The binder in this exercise covers a patch of strands and neighboring loops on ferrous iron transport protein A from Allomuricauda. That surface mixes nonpolar side chains, exposed backbone and charged groups. The binder is a 118-residue nanobody, numbered sequentially along its chain rather than by an antibody scheme. All structures and binding outcomes here are computed predictions, and none comes from an experiment.

Target sequence: MATVADLVHGQKGVIKEFSEHTLPIKLLELGCLPGNIVELVQVAPLKDPIYINLSGSHIAIRRSLARCIELDIIEDTSAI

Starting nanobody: EVQLVESGGGLVQAGGSLRLSCAASGSSFRTLLQRWYRQAPGKQRELVASISRRGDTKYVDSVKGRFTISRDNAENTLYLQMNSLKPEDTAVYYCWDLVRLGDVEPYWGQGTQVTVSS

Predicted starting complex, target first:
């Protein structure tokens, strides 16, 4: 099961339903909703936090929070 | 820019059927993935069905065997055939198209209401 924490450089994912966890309302307000896109922008030098583009908002989140956001990862070249 | 317009919603008795349509129009674009989502009042928007560019389909467990997603490429139209409808299926249904038009972006329809009465 893929999450925001599993994104690598150049990857985007489509947000899935939240299964067992309630995300902070601030993330919901920024567009962390099923069907919207998350892109990994960069990873901090110590590998936490990560910087994401969440539906146009650039924010930093801890990997622990990123693991709560399930994704369908988009294969940009999608040749498969 | 891509525009998506849903139709086919309405009121139906439990056990009945409806067929939703989603007509896509706009500039030349490449579809990567198409889906139907639904949202019941006071609830989070949820995935119902997906169809890939290659035609592979997936469904949420609660609709498997009852709903069928399909696509008519000649008419640029996505469909959702909904059979054996239950009151739990009452929601606004949204079509969703993940496209490459420069960048990769999702487009949403305006939604169509489906109401299933007991």
């Amino acid at each position: 099961m893929a999450t925001v924490a599993d994104l690598v450089h150049g990857q985007k994912g489509v947000i899935k339903e939240f299964s067992e966890h309630t995300l902070p309302i601030k993330l919901l307000e920024l567009g962390c909703l099923p069907g919207n896109i998350v892109e990994l922008v960069q990873v901090a030098p110590l590998k936490d936090p990560i910087y994401i583009n969440l539906s146009g908002s650039h924010i930093a989140i801890r990997r622990s929070l990123a693991r709560c956001i399930e994704l369908d990862i988009i294969e940009d070249t999608s040749a498969i | 820019e891509v525009q998506l317009v849903e139709s086919g919603g309405g009121l139906v008795q439990a056990g009945g059927s409806l067929r939703l349509s989603c007509a896509a129009s706009g500039s030349s674009f490449r579809t990567l993935l198409q889906r139907w989502y639904r949202q019941a009042p006071g609830k989070q928007r949820e995935l119902v069905a997906s169809i890939s560019r290659r035609g592979d389909t997936k469904y949420v467990d609660s609709v498997k065997g009852r709903f069928t997603i399909s696509r008519d490429n000649a008419e640029n139209t996505l469909y959702l055939q909904m059979n054996s409808l239950k009151p739990e299926d009452t929601a606004v249904y949204y079509c969703w198209d993940l496209v490459r038009l420069g960048d990769v972006e999702p487009y949403w329809g305006q939604g169509t209401q489906v109401t299933v009465s007991s």

In the starting model, the nanobody's framework lies against target residues E17, F18, P34 and G35. Its CDR3 loop reaches target K12, V14, G35, I37, I74 and D76, while CDR1 meets target D72. Mutations are always in the binder, and each variant is compared with the parent sequence, meaning the best design up to that point.

## L98I in CDR3

Judge the L98I variant: does predicted binding to the target drop? Yes, it drops sharply. In the parent sequence, binder L98 rests against target I74. With isoleucine there, no reliable complex emerges. The two side chains are equally large and similarly nonpolar, but isoleucine branches closer to the backbone, so shape may be the problem. The parent keeps L98.

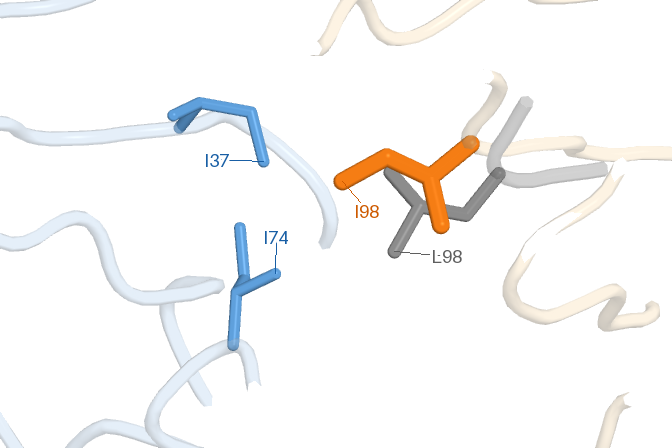
L98I beside target I37 and I74, with the old side chain in gray, the new one in orange and target residues in blue. Here and below, any dashes link polar atoms that lie close in one sampled model; only those that persist from model to model count as bonds in the text.

## L98M in CDR3

How would you describe the impact of L98M on predicted binding? Strongly negative, most likely. Methionine offers a longer, more flexible chain in place of the leucine that meets target I74, and the binder's placement again becomes uncertain. Together with L98I, this suggests that the site favors leucine's particular shape and that being nonpolar is not enough. L98 stays.

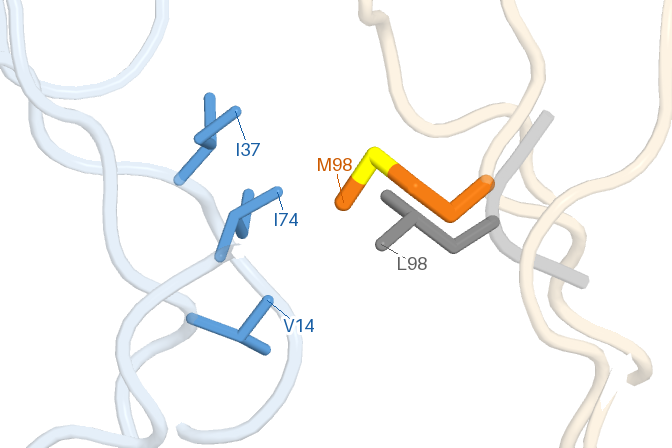
L98M with target V14, I37 and I74.

## R35L in CDR1

Is predicted binding enhanced by the R35L variant? No, it is greatly diminished. Binder R35 forms a salt bridge with target D72, a strand residue. Leucine has neither the positive charge nor the reach to replace it, which plausibly explains why the variant finds no dependable docking position. The arginine is kept.

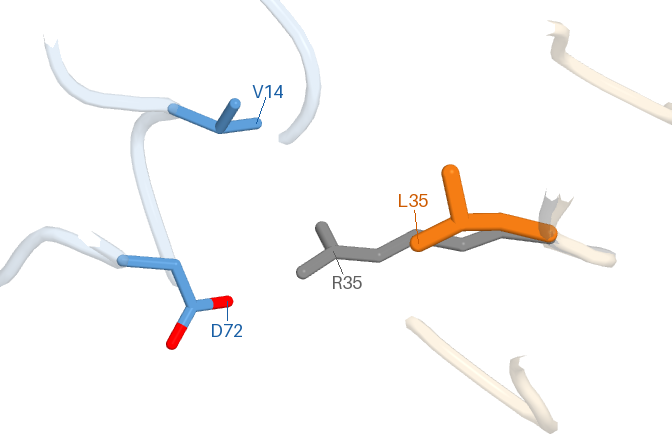
R35L overlaid on the parent's pose, with target V14 and D72.

## D103Y in CDR3

If we introduced D103Y, should we expect the binder to improve? No, expect a steep decline. Binder D103 pairs with the positive charge of target K12, and the tyrosine variant cannot be placed on the target with confidence. The mutation removes a charge and adds a bulky ring at once, so this result alone cannot say which matters. It is not carried forward.

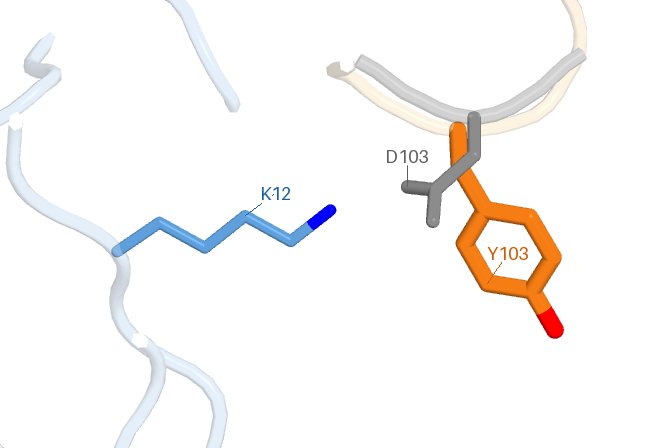
D103Y next to target K12.

## D103V in CDR3

Judge the D103V variant: does modelled binding drop? No, it holds roughly steady. The salt bridge to target K12 disappears, and valine only grazes that lysine. The charge pair therefore looks dispensable, making tyrosine's bulk the likelier cause of the previous result. With nothing gained, the parent retains D103.

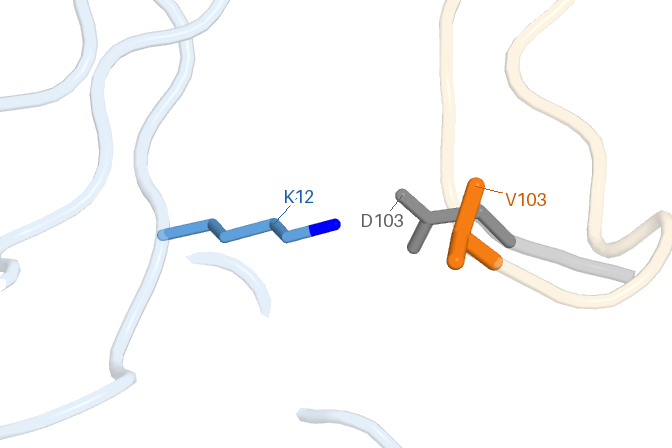
D103V next to target K12.

## L101R/V104I in CDR3

What impact does L101R/V104I have on predicted binding? A positive one, most likely. Binder V104 only brushes target K12 and I74, whereas the slightly larger I104 packs against I74 and forms a backbone hydrogen bond to K12. Position 101 has no lasting contact as either leucine or arginine. Elsewhere, a close approach between two negative charges, binder E46 and target E17, disappears.

A snugger fit at 104 is an attractive explanation, but neither mutation is tested alone, so the credit belongs to the pair. This variant becomes the parent sequence.

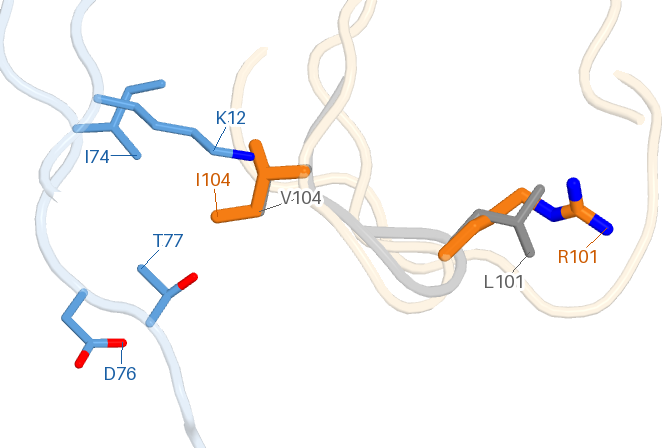
V104I and L101R with target K12, I74, D76 and T77.

## S28N/P106A in CDR1 and CDR3

Is computed binding enhanced by the S28N/P106A variant? Yes, it is enhanced. Binder position 28 makes no persistent contact before or after, and A106 lies against target I37 just as the proline does. Removing the proline ring might let CDR3 settle more comfortably, but the contacts do not explain the gain or assign it to either mutation. Both join the parent sequence.

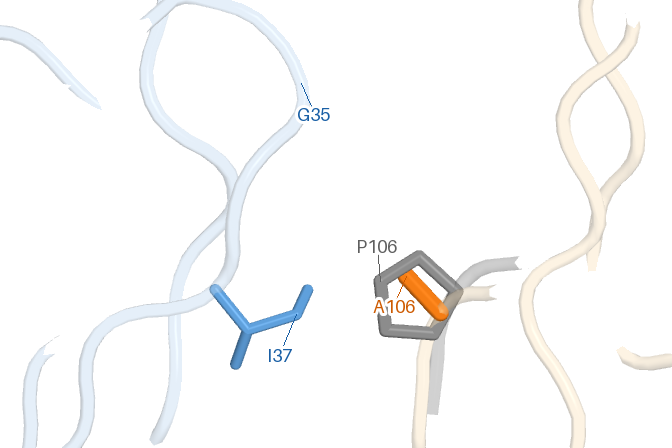
P106A with target G35 and I37.

## W96S in CDR3

If we introduced W96S, should we expect tighter binding? No, expect a large decline. Binder W96 does two jobs, packing against target V14 and hydrogen bonding to the backbone of target G35. The small serine keeps no stable hold on the target.

The effects spread: binder R35 loses its salt bridge to target D72, binder L98 leaves target I74, and binder I104 loses its hydrogen bond to target K12. New hydrogen bonds, from binder R35 to the target G35 backbone and from binder R45 to target N36, do not compensate. The tryptophan appears to position its neighbors as well as itself, and it stays.

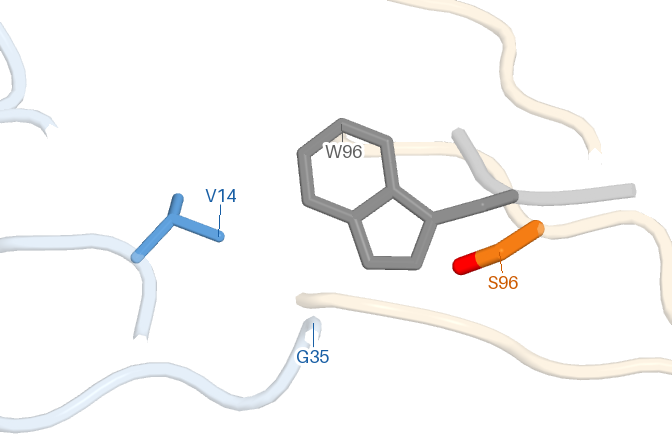
W96S with target V14 and G35.

## R30T/W96Q in CDR1 and CDR3

Judge the R30T/W96Q variant: does predicted binding drop? Yes, it drops a long way, and no convincing bound arrangement is found. In the parent, binder R30 has no regular contact, while W96 engages target V14 and G35. Glutamine can donate a hydrogen bond but lacks tryptophan's broad ring. Given W96S, position 96 is the likelier cause, although R30T may contribute. Neither mutation is kept.

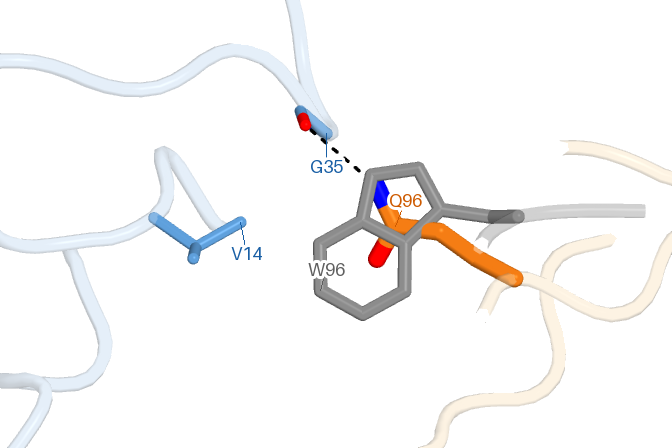
W96Q with target V14 and G35.

## L33E in CDR1

How would you describe the impact of L33E on modelled binding? Positive, most likely. Neither the leucine nor the glutamate at binder position 33 stays in touch with the target, so direct contacts offer no explanation. Trading a nonpolar side chain for a negative one could act indirectly, through loop shape or overall charge, but that is conjecture. L33E is added to the parent sequence.

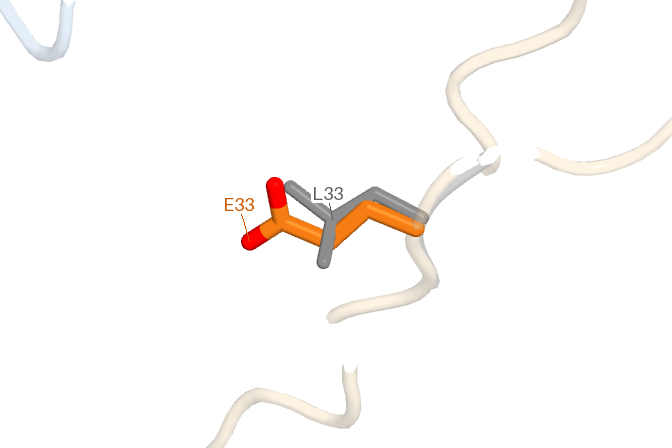
L33E, with no target residue near enough to be drawn.

## R35H/I104L in CDR1 and CDR3

Is predicted binding enhanced by the R35H/I104L variant? No, it is much diminished, with no trustworthy model of the complex. Histidine is shorter than arginine and mostly uncharged at neutral pH, making it a poor substitute in the salt bridge to target D72. Leucine reshapes the binder residue that packs against target I74 and bonds through its backbone to target K12. Losing R35 could be enough to explain the result, so the effect of I104L remains unknown. The parent is unchanged.

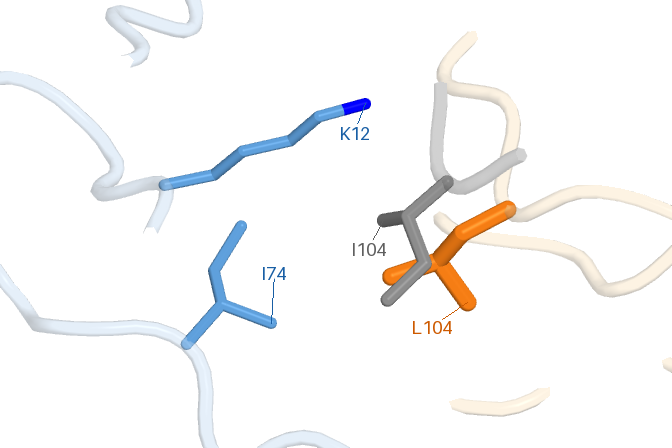
I104L overlaid on the parent's pose, with target K12 and I74.

## R35V/R100Y in CDR1 and CDR3

If we introduced R35V/R100Y, should we expect the binder to improve? No, expect a severe decline. The variant has no well-defined position on the target. Valine cannot pair with target D72 as binder R35 does. Binder R100, which forms a salt bridge with target D76 in the starting design, only skims it in the current parent. Suspicion thus falls mainly on R35V, though the tyrosine is not tested separately. Both arginines stay.

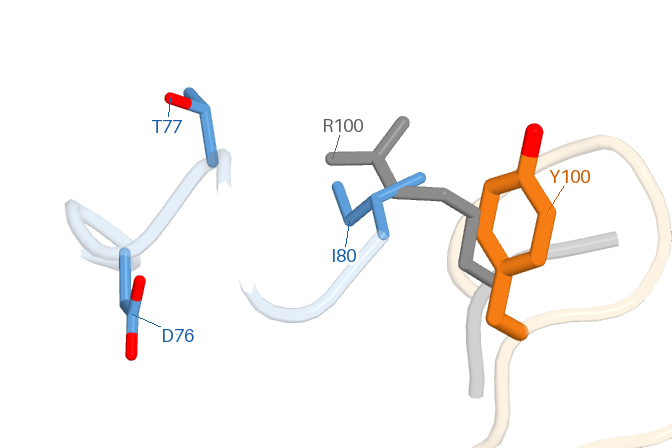
R100Y with target D76, T77 and I80.

## W96M/D103S in CDR3

Judge the W96M/D103S variant: does computed binding drop? Yes, it falls steeply, and the docking becomes unreliable. Methionine is nonpolar, but it cannot reproduce the flat ring of binder W96 against target V14 or its side-chain hydrogen bonding. Serine gives up the salt bridge to target K12. Since D103V gives up that bridge at little cost, W96M is the more probable cause. The pair is discarded.

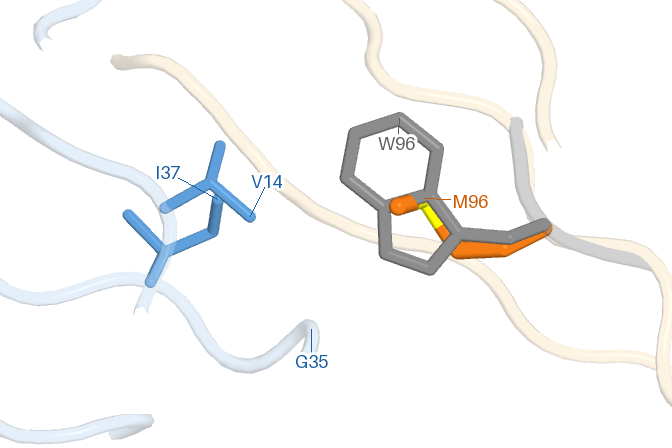
W96M overlaid on the parent's pose, with target V14, G35 and I37.

## R35Q in CDR1

How does R35Q affect predicted binding? Very negatively, in all likelihood. Glutamine is polar and fairly long, but it carries no charge to match target D72, and the variant yields no credible complex. Because this is a single mutation, it shows that polarity alone does not stand in for the arginine in these models. R35 is retained.

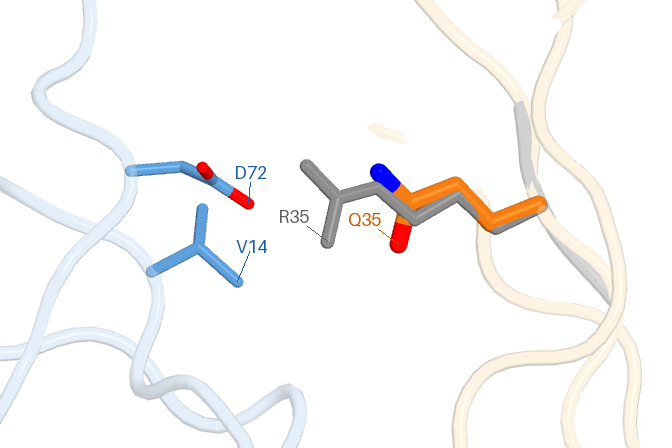
R35Q overlaid on the parent's pose, with target V14 and D72.

## R100I/D103Y in CDR3

Is modelled binding enhanced by the R100I/D103Y variant? No, it is diminished. Binder position 100 trades a glancing contact with target D76 for an equally faint one with target T77. At 103, tyrosine replaces the salt bridge to target K12 with a light touch. The decline is milder than for D103Y alone, but both the parent and position 100 differ, so the reason is unclear. Neither mutation is adopted.

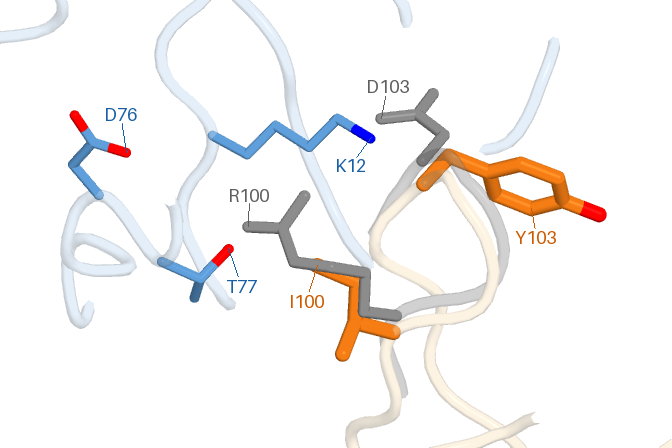
R100I and D103Y with target K12, D76 and T77.

## W96N in CDR3

If we introduced W96N, should we expect better binding? No, expect a major decline. Asparagine loses the packing against target V14 and the hydrogen bond to target G35, which it now hardly reaches. Binder R45 gains a hydrogen bond to target N36, and binder L98 gains packing against target I37, yet these do not make up the loss. As with serine, a small polar group seems unable to fill the tryptophan's space. W96 stays.

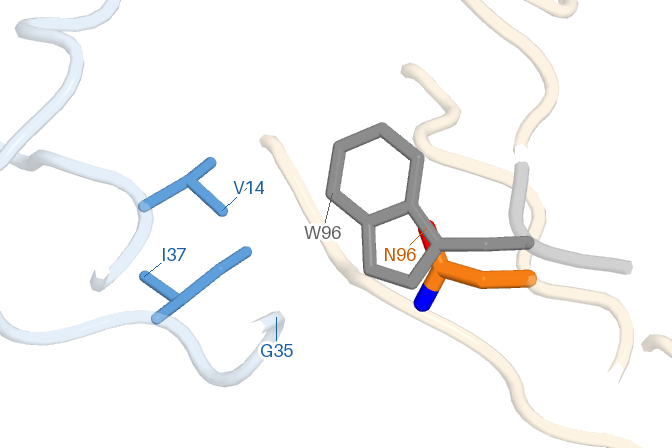
W96N with target V14, G35 and I37.

## D103Q in CDR3

Judge the D103Q variant: does predicted binding drop? No, it stays about level. Glutamine makes only marginal contact with target K12 in place of the salt bridge. It is tolerated much as valine is, which supports the inference that binder position 103 needs no negative charge. A salt bridge visible in a model can contribute little, perhaps because water competes for both partners. The parent keeps D103.

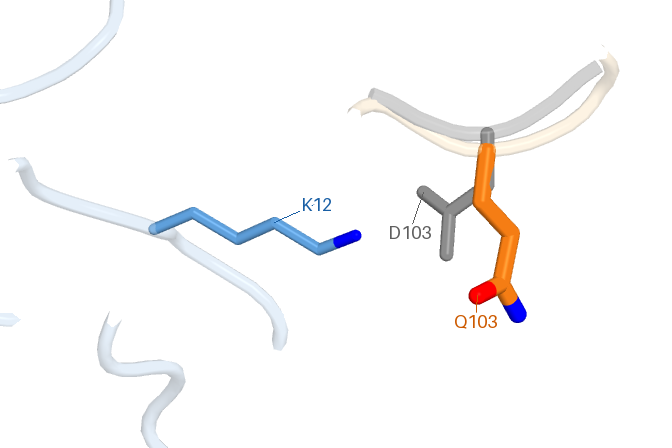
D103Q next to target K12.

## R35I in CDR1

How would you describe the impact of R35I on computed binding? Heavily negative, most likely. Isoleucine puts a short, branched hydrocarbon where binder R35 reaches target D72, and no secure binding mode is found. The result matches those for leucine and glutamine, consistent with a need for arginine's charge and length. The mutation is not kept.

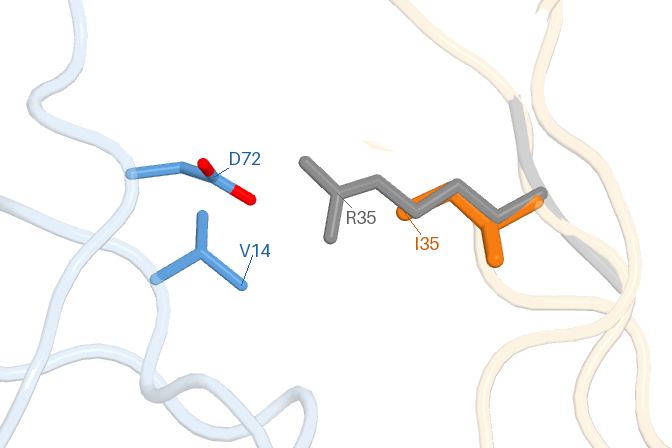
R35I overlaid on the parent's pose, with target V14 and D72.

## The resulting design

The best design overall carries S28N/L33E/L101R/V104I/P106A. Its predicted binding is far better than that of the starting nanobody, although confidence in the modelled interface is only moderate.

Final nanobody: EVQLVESGGGLVQAGGSLRLSCAASGSNFRTLEQRWYRQAPGKQRELVASISRRGDTKYVDSVKGRFTISRDNAENTLYLQMNSLKPEDTAVYYCWDLVRRGDIEAYWGQGTQVTVSS

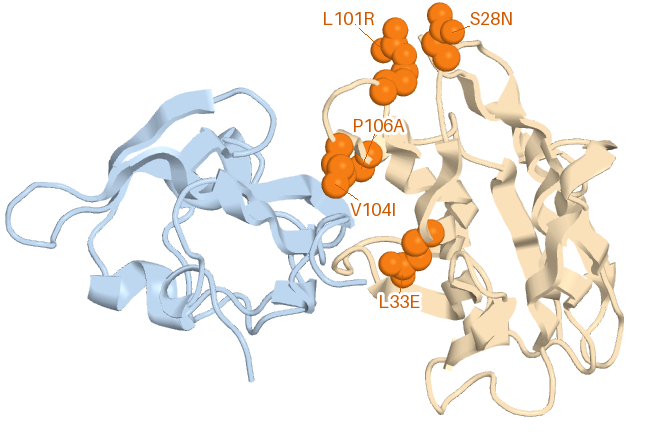
The whole final complex, with the target in pale blue, the binder in pale orange and side chains that differ from the start as orange spheres.

## What this target wants from a binder

The predictions favor keeping a core of binder R35, W96 and L98. Position 35 needs a long, positive side chain facing target D72. Position 96 needs a large ring that covers target V14 and hydrogen bonds to the backbone of target G35. Position 98 prefers leucine against target I74, even over isoleucine or methionine.

The framework supports this core in the final model. Binder Y37 and Q44 pack against target P34, Q44 and R45 hydrogen bond to the backbone of target F18 and P34 respectively, and W108 rests on target G35 while bonding to target N36. Binder E46 again sits near the like-charged target E17. None of these binder positions is tested by mutation.

Around the core, the predictions favor I104 against target K12 and I74 and A106 against target I37, each supported only together with its partner mutation, R101 or N28. They also favor binder E33, for reasons the contacts do not reveal. Opposite target K12, position 103 accepts aspartate, valine or glutamine. The changes to avoid are tyrosine at 103, a neutral residue at 35, anything smaller than tryptophan at 96, and swaps at 98 that look conservative but alter its shape.